Reshaping a minibinder against a DUF3305 protein

A tryptophan on a helix, with a cysteine beside it and glutamates nearby, marks the site on our target, a DUF3305 domain-containing protein from Oceanospirillum. Every structure and binding effect here comes from computation rather than experiment.

The target: MREQKQNNVRLLGIELSPLELRSGRWVLHEWQIDNLWPAPDPEPEEGHQELSKDGNPLTWLPLELHRDERSAYRFNLNSVVPHIFVLCDDTEDDEWLPMQITACQDLAASWLDGEQKVLEYPMPEALQCWIEAFITEHGELIEVKKKKRYAGDKADKRTANREKPSASEKTGDPL

The 65-residue starting binder: MDFDEFFELHSDNYRVILRLRRILERLARDGNEEWFEVELRFMRRLMGEEFYEFFVEQYERLRRR

Predicted structure:
């Protein structure tokens, strides 16, 4: 079991809608994230599936934050538009089923390298705040790994150069 | 208390404060943010009552307009 505090996990509703991609006579039937929902009170169970008000599939999955992914979260949050990534599986009816959600671009890139179906969606600002608070509470990972604590971590949080290289070093130009 | 005073009191969390402030500014323009009330409850757990009370007060000031 991962060391998981309630403060590092949030249940999210992933609403998918069908997407047709047309090129000449060719039609591809894919899916897109139509919306991302905060959990209601009381919260649904993990993996619960239902239909949205618009009749779209809605799946409830936990977004977990991990301390060793903090540099990836910083890289994501520093982008022009931070994103959430969702791994999907195929069903026999060509519907896509969300299986896992992450804020870590490195993990999403590994899913794409495995030729899995990965969707992305602009990260709601509320989630950006949550992840920011998580990084603040646990400290910037880049400074710990890059500088080994003896560099100017003291009052040198403004030392953007050290933080930037780590964010830039993320595998992370997703397609 | 205003945001400048709050930033000084909570300088270690300035990035979180800036993000919440942006959400409030968007609420002032658009008047609808389903995520904000959920976020405030969550931040109460993470950041404590002083943080929560400040942003609730700012949100209520927006609603009075």
């Amino acid at each position: 079991m991962r060391e998981q505090k309630q403060n590092n996990v949030r249940l999210l509703g992933i609403e998918l809608s069908p997407l047709e991609l047309r090129s000449g006579r060719w039609v591809l039937h894919e899916w897109q994230i139509d919306n991302l929902w905060p959990a209601p009170d009381p919260e649904p169970e993990e993996g619960h599936q239902e239909l949205s008000k618009d009749g779209n599939p809605l799946t409830w999955l936990p977004l977990e934050l991990h301390r060793d992914e903090r540099s990836a979260y910083r890289f994501n949050l520093n982008s022009v538009v931070p994103h959430i990534f969702v791994l999907c599986d195929d069903t026999e009816d060509d519907e896509w089923l969300p299986m896992q959600i992450t804020a870590c671009q490195d993990l999403a890139a590994s899913w794409l390298d495995g030729e899995q179906k990965v969707l992305e969606y602009p990260m709601p600002e509320a989630l950006q705040c949550w992840i920011e608070a998580f990084i603040t509470e646990h400290g910037e990972l880049i400074e710990v790994k890059k500088k080994k604590r003896y560099a100017g971590d003291k009052a040198d949080k403004r030392t953007a150069n050290r933080e930037k290289p780590s964010a830039s070093e993320k595998t992370g130009d997703p397609l | 208390m205003d945001f400048d005073e709050f930033f000084e009191l909570h300088s270690d969390n300035y990035r979180v404060i800036l993000r919440l402030r942006r959400i409030l500014e968007r609420l002032a323009r658009d008047g609808n943010e389903e995520w904000f009330e959920v976020e405030l409850r969550f931040m109460r757990r993470l950041m404590g009552e002083e943080f929560y009370e400040f942003f609730v007060e700012q949100y209520e000031r927006l609603r009075r307009r």

The binder meets the site with its second and third helices. Each candidate is built on, and compared with, the best design so far, called the reference.

What happens with Val38→Phe, where the valine on the binder's third helix rests against the target's Pro38? The candidate ranks far lower and has no reliable pose. The ring may be hard to accommodate in this version of the binder.

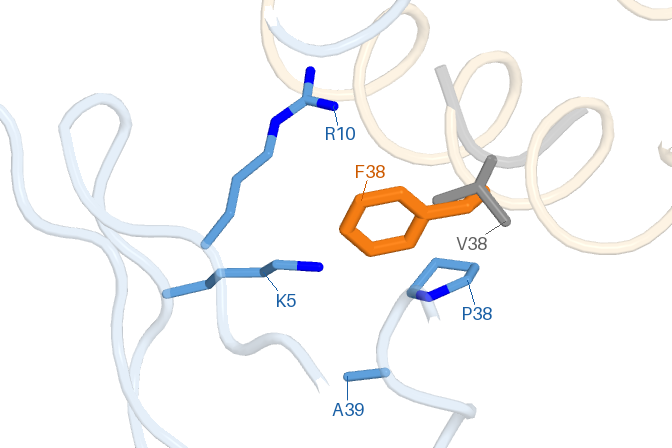
Val38→Phe near the target's Arg10 and Pro38, with the old side chain gray, the new one orange and target residues blue. Dashes in these pictures mark polar contacts in a single prediction; the text counts only contacts that most of the models share.

How about Glu34→Asp/Phe42→Tyr, when the glutamate touches the target's Trp37 and Pro38, and the phenylalanine its Asn7, Arg10 and Trp130? Predicted binding is weaker, and the binder's placement is uncertain. A shorter acid might lose packing, or a hydroxyl might sit poorly beside the tryptophan.

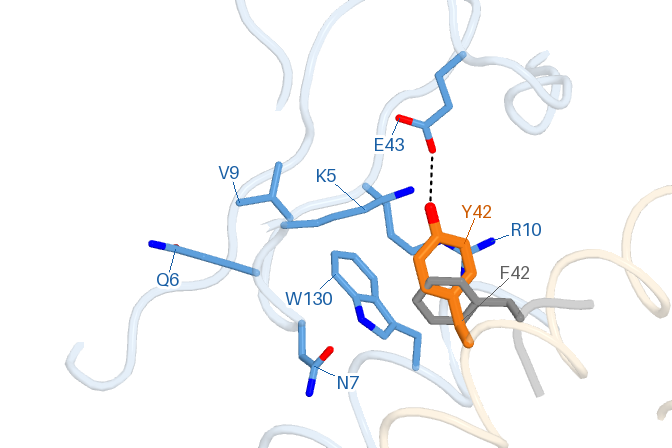
Phe42→Tyr near the target's Asn7, Arg10 and Trp130.

Now take Arg15→Lys/Glu39→Tyr/Met43→Leu. Arg15, on the second helix, meets the target's Arg74 and Glu132, Glu39 forms a salt bridge with its Arg10, and Met43 lies on its Cys129, Trp130 and Ala133. Where does this candidate land? It ranks lower. Tyrosine cannot keep the salt bridge, but without a dependable pose no single cause stands out.

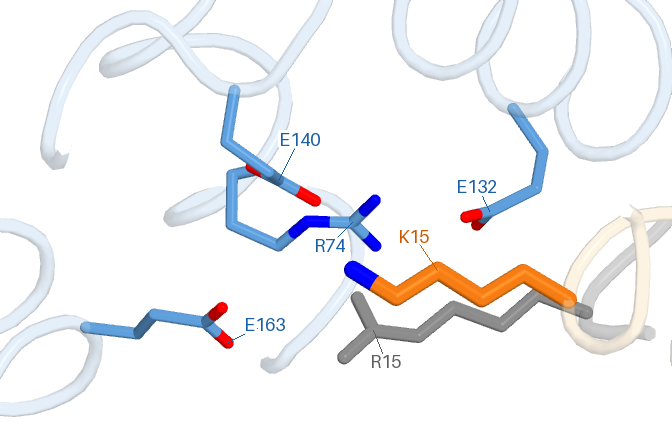
Arg15→Lys near the target's Arg74 and Glu132, with the candidate laid onto the reference pose.

What of Ile23→Ala/Arg26→Asn, where both second-helix residues face the target's Glu125, one by packing and one through a salt bridge? This pair is predicted to bind more tightly and becomes the reference. Asn26 and the backbone of Ala23 hydrogen-bond to Glu125, while the binder's Arg19 reaches the backbone of the target's Leu77. Smaller side chains may let the helix settle closer.

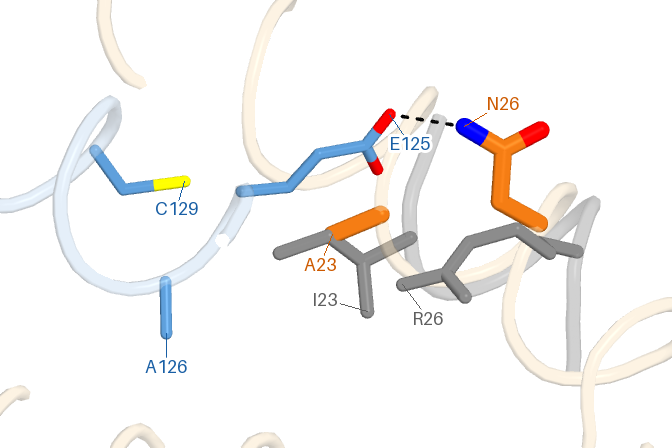
Ile23→Ala/Arg26→Asn beside the target's Glu125, Ala126 and Cys129.

Besides that backbone bond, Arg19 has a hydrogen bond to the target's Gln128 and a salt bridge to its Glu132. Leu20 touches the target's Cys129, and Arg22 grazes its Glu125. What follows from Arg19→Leu/Leu20→Phe/Arg22→Lys? The ranking falls steeply, and no convincing pose emerges. Lost polar bonds and crowding near the cysteine are both plausible causes.

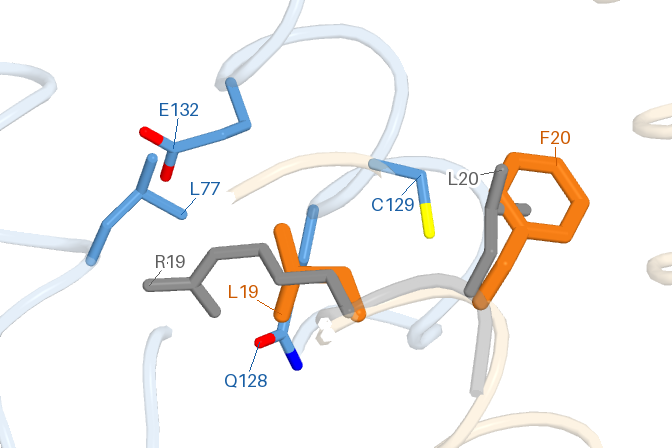
Arg19→Leu/Leu20→Phe near the target's Gln128, Cys129 and Glu132, with the candidate laid onto the reference pose.

And Arg19→Phe alone, amid those same polar partners? It is predicted to bind far more weakly, again with no trustworthy pose. A rigid, oily ring is probably a poor match for surroundings lined with an acid, an amide and exposed backbone.

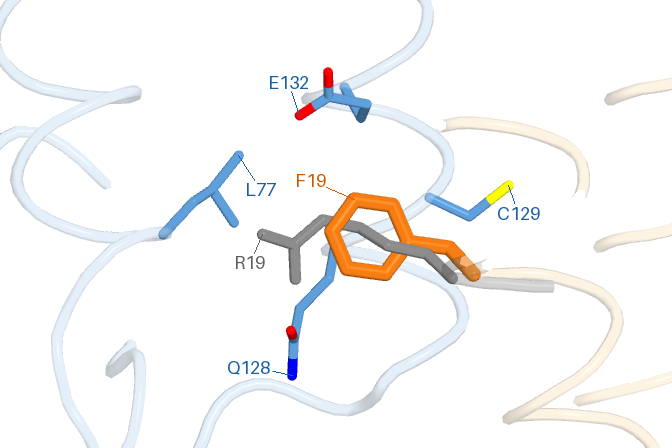
Arg19→Phe among the target's Leu77, Gln128, Cys129 and Glu132.

What does Asn26→Tyr do, given the asparagine's hydrogen bond to the target's Glu125? The candidate ranks lower. Tyrosine still touches the glutamate but makes no hydrogen bond, and the binder's Glu34 leaves the target's Trp37 and Pro38. A short amide seems better sized for this partner.

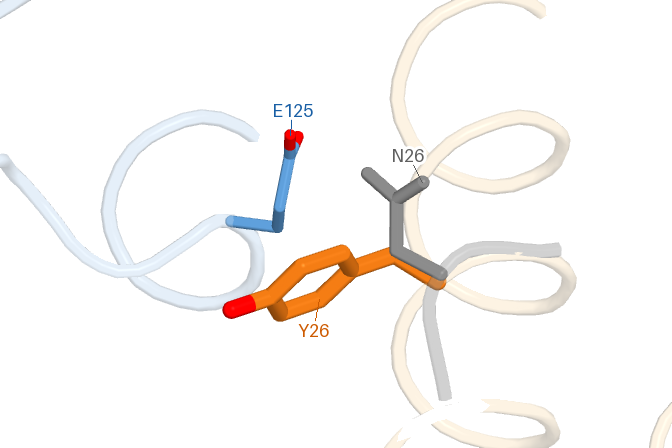
Asn26→Tyr beside the target's Glu125.

Consider Leu18→Arg/Leu27→Tyr/Val38→Phe. Neither second-helix leucine has a lasting target contact, and the valine touches the target's Pro38. How do they fare together? They rank higher, and all three are carried forward. Tyr27 hydrogen-bonds to the backbone of the target's Ala126, and Phe38 spreads across its Arg10, Pro38, Ala126 and Leu127. Arg18 makes no steady contact, and the binder's Glu39 loses its salt bridge. Since Phe38 alone ranked far lower, its value apparently depends on the accompanying replacements.

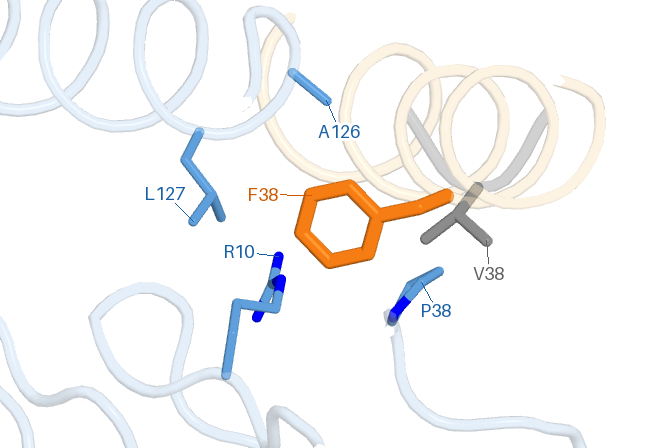
Val38→Phe among the target's Arg10, Pro38, Ala126 and Leu127, with the old binder laid onto the new pose.

What should we expect from Leu20→Lys/Glu34→Asp, with the leucine on the target's Cys129 and the glutamate on its Trp37 and Pro38? Modelled binding weakens. The pose shifts, Asp34 keeps only the proline, and the binder's Phe42 slips off the target's Trp130 and Ala133. A long, charged side chain beside the cysteine may be awkward, though the aspartate could share the blame.

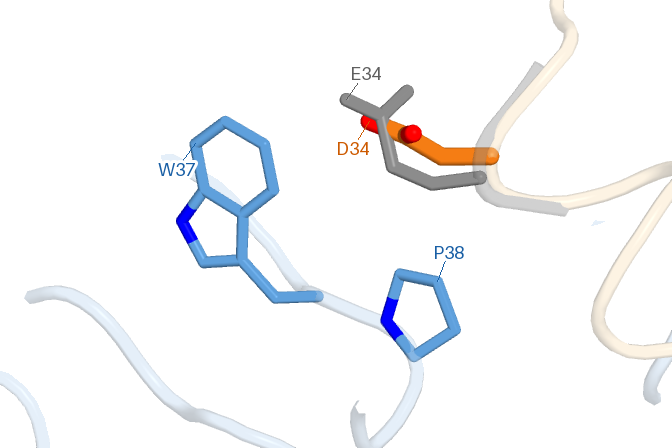
Glu34→Asp beside the target's Trp37 and Pro38.

Ala23 and Asn26 both touch the target's Glu125, so what comes of Ala23→Gln/Asn26→Asp? The pair ranks lower. Gln23 maintains contact, but Asp26 loses it. The likely reason is that an amide donating a hydrogen bond has become an acid that repels the glutamate.

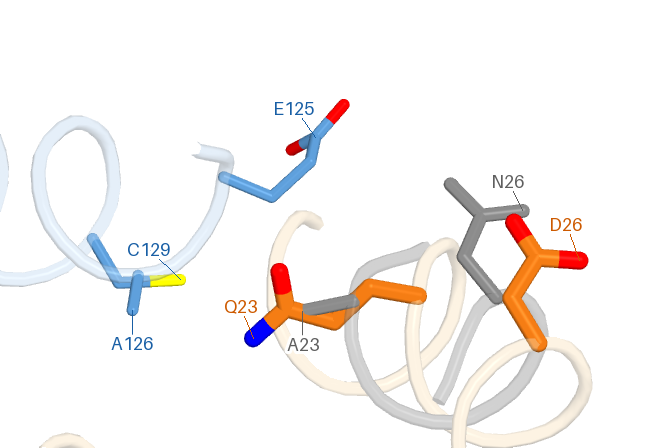
Ala23→Gln/Asn26→Asp near the target's Glu125, Ala126 and Cys129.

How does Arg19→Thr/Met47→Leu compare, when the arginine holds its polar network and the third-helix methionine only brushes the target's Ala133? The ranking is essentially unchanged. Thr19 lies against the target's Gln128 and Cys129 without the arginine's bonds, and Leu47 remains marginal. The network is thus dispensable in this setting. Perhaps a small polar residue fits where a larger oily one does not, and it also ends the repulsion from the target's Arg74.

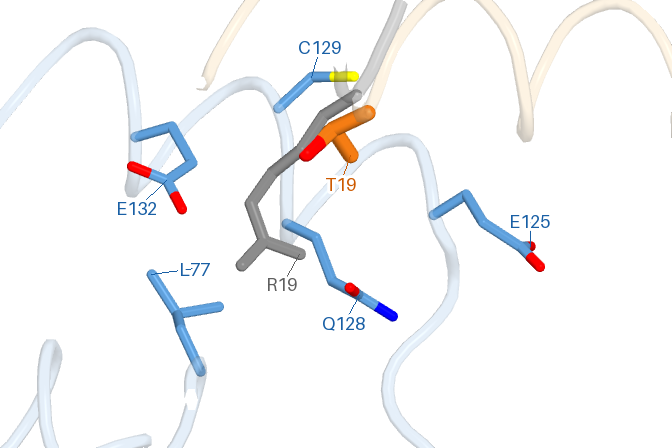
Arg19→Thr near the target's Gln128, Cys129 and Glu132.

Arg15 touches the target's Glu132 and now pairs with its Glu140, but sits near its like-charged Arg74, while Glu34 lies on its Trp37 and Pro38. What does Arg15→Ala/Glu34→Ala bring? Predicted binding stays about level. Ala15 keeps Glu132 and Ala34 keeps Pro38. Lost attraction and relieved repulsion may roughly cancel, and neither long side chain looks essential.

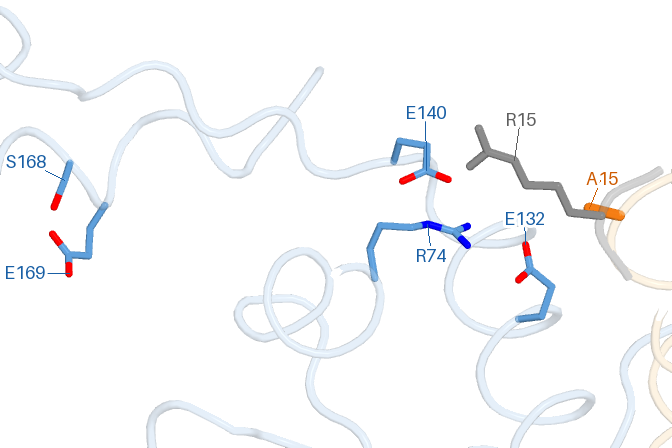
Arg15→Ala near the target's Arg74, Glu132 and Glu140.

What about Tyr14→Lys, on the second helix, where the tyrosine only skims Asp173 near the target's end? This candidate ranks lower. Lysine finds no steady partner, and the contacts leave the drop unexplained.

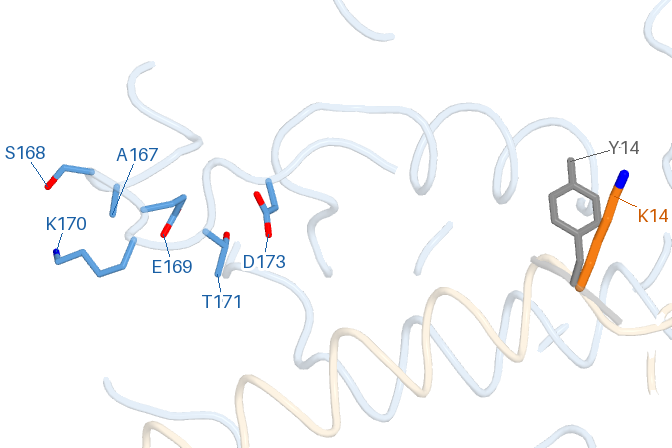
Tyr14→Lys near the target's Glu169, Lys170 and Asp173.

Where does Leu20→Ala lead, with the leucine resting on the target's Cys129? It is predicted to bind more tightly and takes over as the reference. Alanine hardly reaches the cysteine, but the binder's Arg19 now does, and Tyr27 adds a hydrogen bond to the backbone of the target's Glu125 and packing on its Ala126. Less bulk probably lets the neighbors seat better, consistent with the lower ranks of candidates carrying phenylalanine or lysine here.

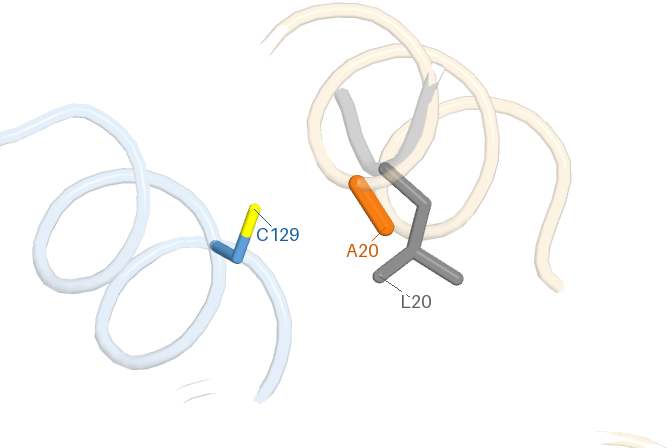
Leu20→Ala beside the target's Cys129, with the old binder laid onto the new pose.

What is the effect of Asn13→Ser, at a binder loop residue in faint contact with the target's Thr136? The candidate ranks lower. Serine has no stable contact, and the binder adopts a different pose. So faint a contact explains little, though asparagine might help shape the loop.

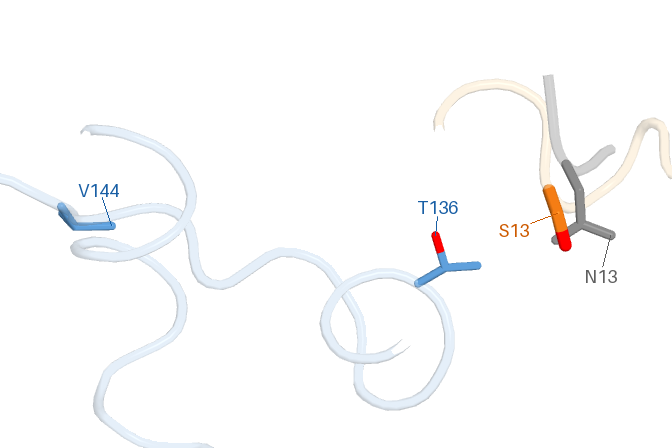
Asn13→Ser near the target's Thr136 and Val144.

On the third helix, Arg41 just reaches the target's own Asp41, and Phe42 covers its Cys129, Trp130 and Ala133. How does Arg41→Asp/Phe42→Val turn out? It ranks higher, and both replacements are kept. The binder's new Asp41 forms a salt bridge with the target's Arg10, Val42 retains Trp130, and the binder's Leu46 gains the target's Asn7 and Ala133. Charge pairing and a closer fit may both contribute.

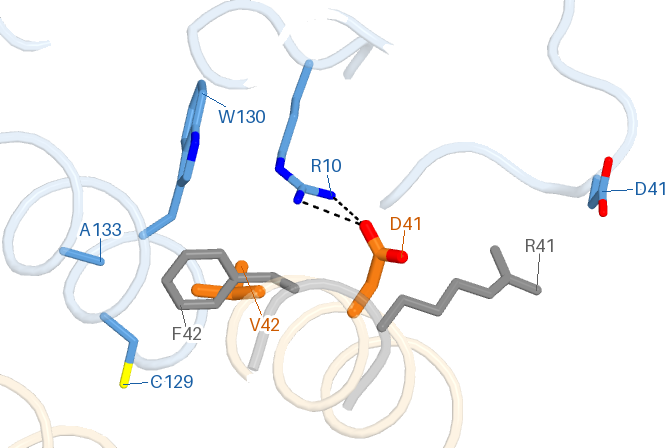
Arg41→Asp/Phe42→Val near the target's Arg10, Trp130 and Ala133.

What happens with Arg15→Glu/Ala23→Asp, where the arginine touches the target's Glu132 near its Arg74, and the alanine touches its Glu125? Weaker binding is predicted. Both new acids lie against those glutamates, and the binder's Arg19 loses the target's Leu77. Repulsion between like charges is a reasonable explanation.

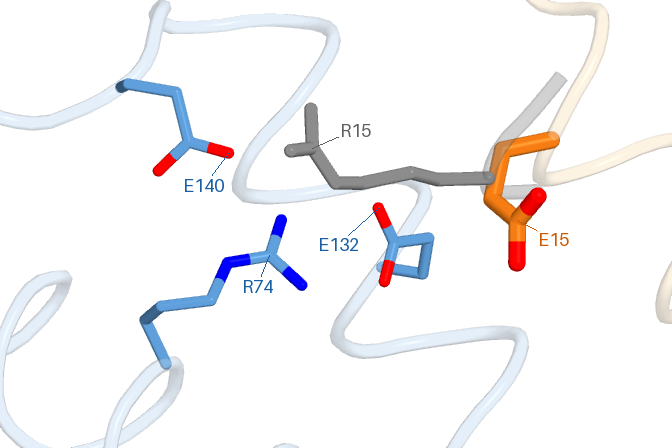
Arg15→Glu near the target's Arg74, Glu132 and Glu140.

And Asn13→Ser/Arg22→Val/Leu46→Ala, where the first two graze the target's Thr136 and Glu125 respectively, and the leucine touches its Asn7 and Ala133? The candidate ranks about even with the reference, which stays. Ser13 has no steady partner, Val22 and Ala46 make only faint contact, and the binder's Arg45 loses its hydrogen bond to Asn7. The contacts do not show why serine is tolerated here but not alone.

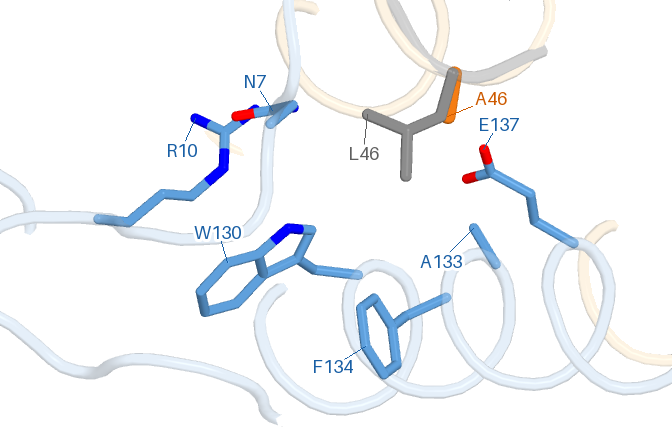
Leu46→Ala near the target's Asn7, Trp130 and Ala133.

The best design carries Leu18→Arg/Leu20→Ala/Ile23→Ala/Arg26→Asn/Leu27→Tyr/Val38→Phe/Arg41→Asp/Phe42→Val. It ranks far higher than the starting binder, and its interface is predicted with confidence.

Its sequence: MDFDEFFELHSDNYRVIRRARRALENYARDGNEEWFEFELDVMRRLMGEEFYEFFVEQYERLRRR

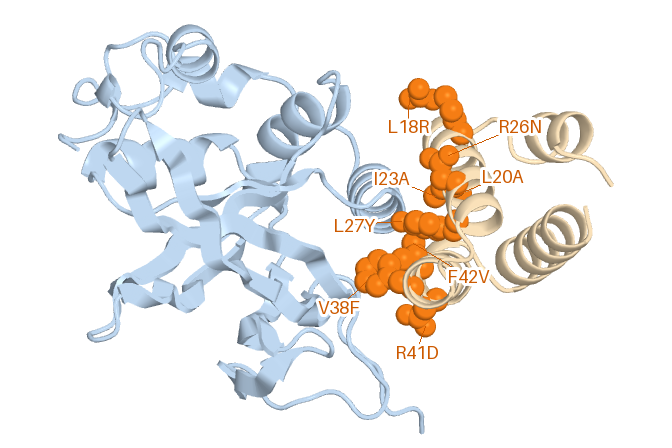
The whole final complex, with the target pale blue, the binder pale orange and the side chains that differ from the start as orange spheres.

So what does this target want? On the binder's second helix, the predictions favor small residues at 20 and 23, facing the target's Cys129 and Glu125, a short hydrogen-bond donor at 26 for Glu125, and tyrosine at 27 to reach the backbone of Glu125 and Ala126. Binder Val16 rests on the target's Glu132 and Ala133, and Arg19 bonds to its Leu77, Gln128 and Glu132, although threonine appears tolerable there.

On the third helix, they favor aromatics over the patch around the target's Pro38, Ala126 and Leu127: Trp35, which was never varied, and Phe38, which ranked well only alongside Arg18 and Tyr27. An acid at binder position 41 for the target's Arg10 goes with a compact hydrophobic residue at 42 for its Trp130, while binder Arg45 and Leu46 meet its Asn7.

The predictions argue against large oily residues at binder position 19, bulk at 20, tyrosine at 26, lysine at 14, and acids facing the target's Glu125 or Glu132. Several of these preferences come from grouped replacements, so they are best read as combinations.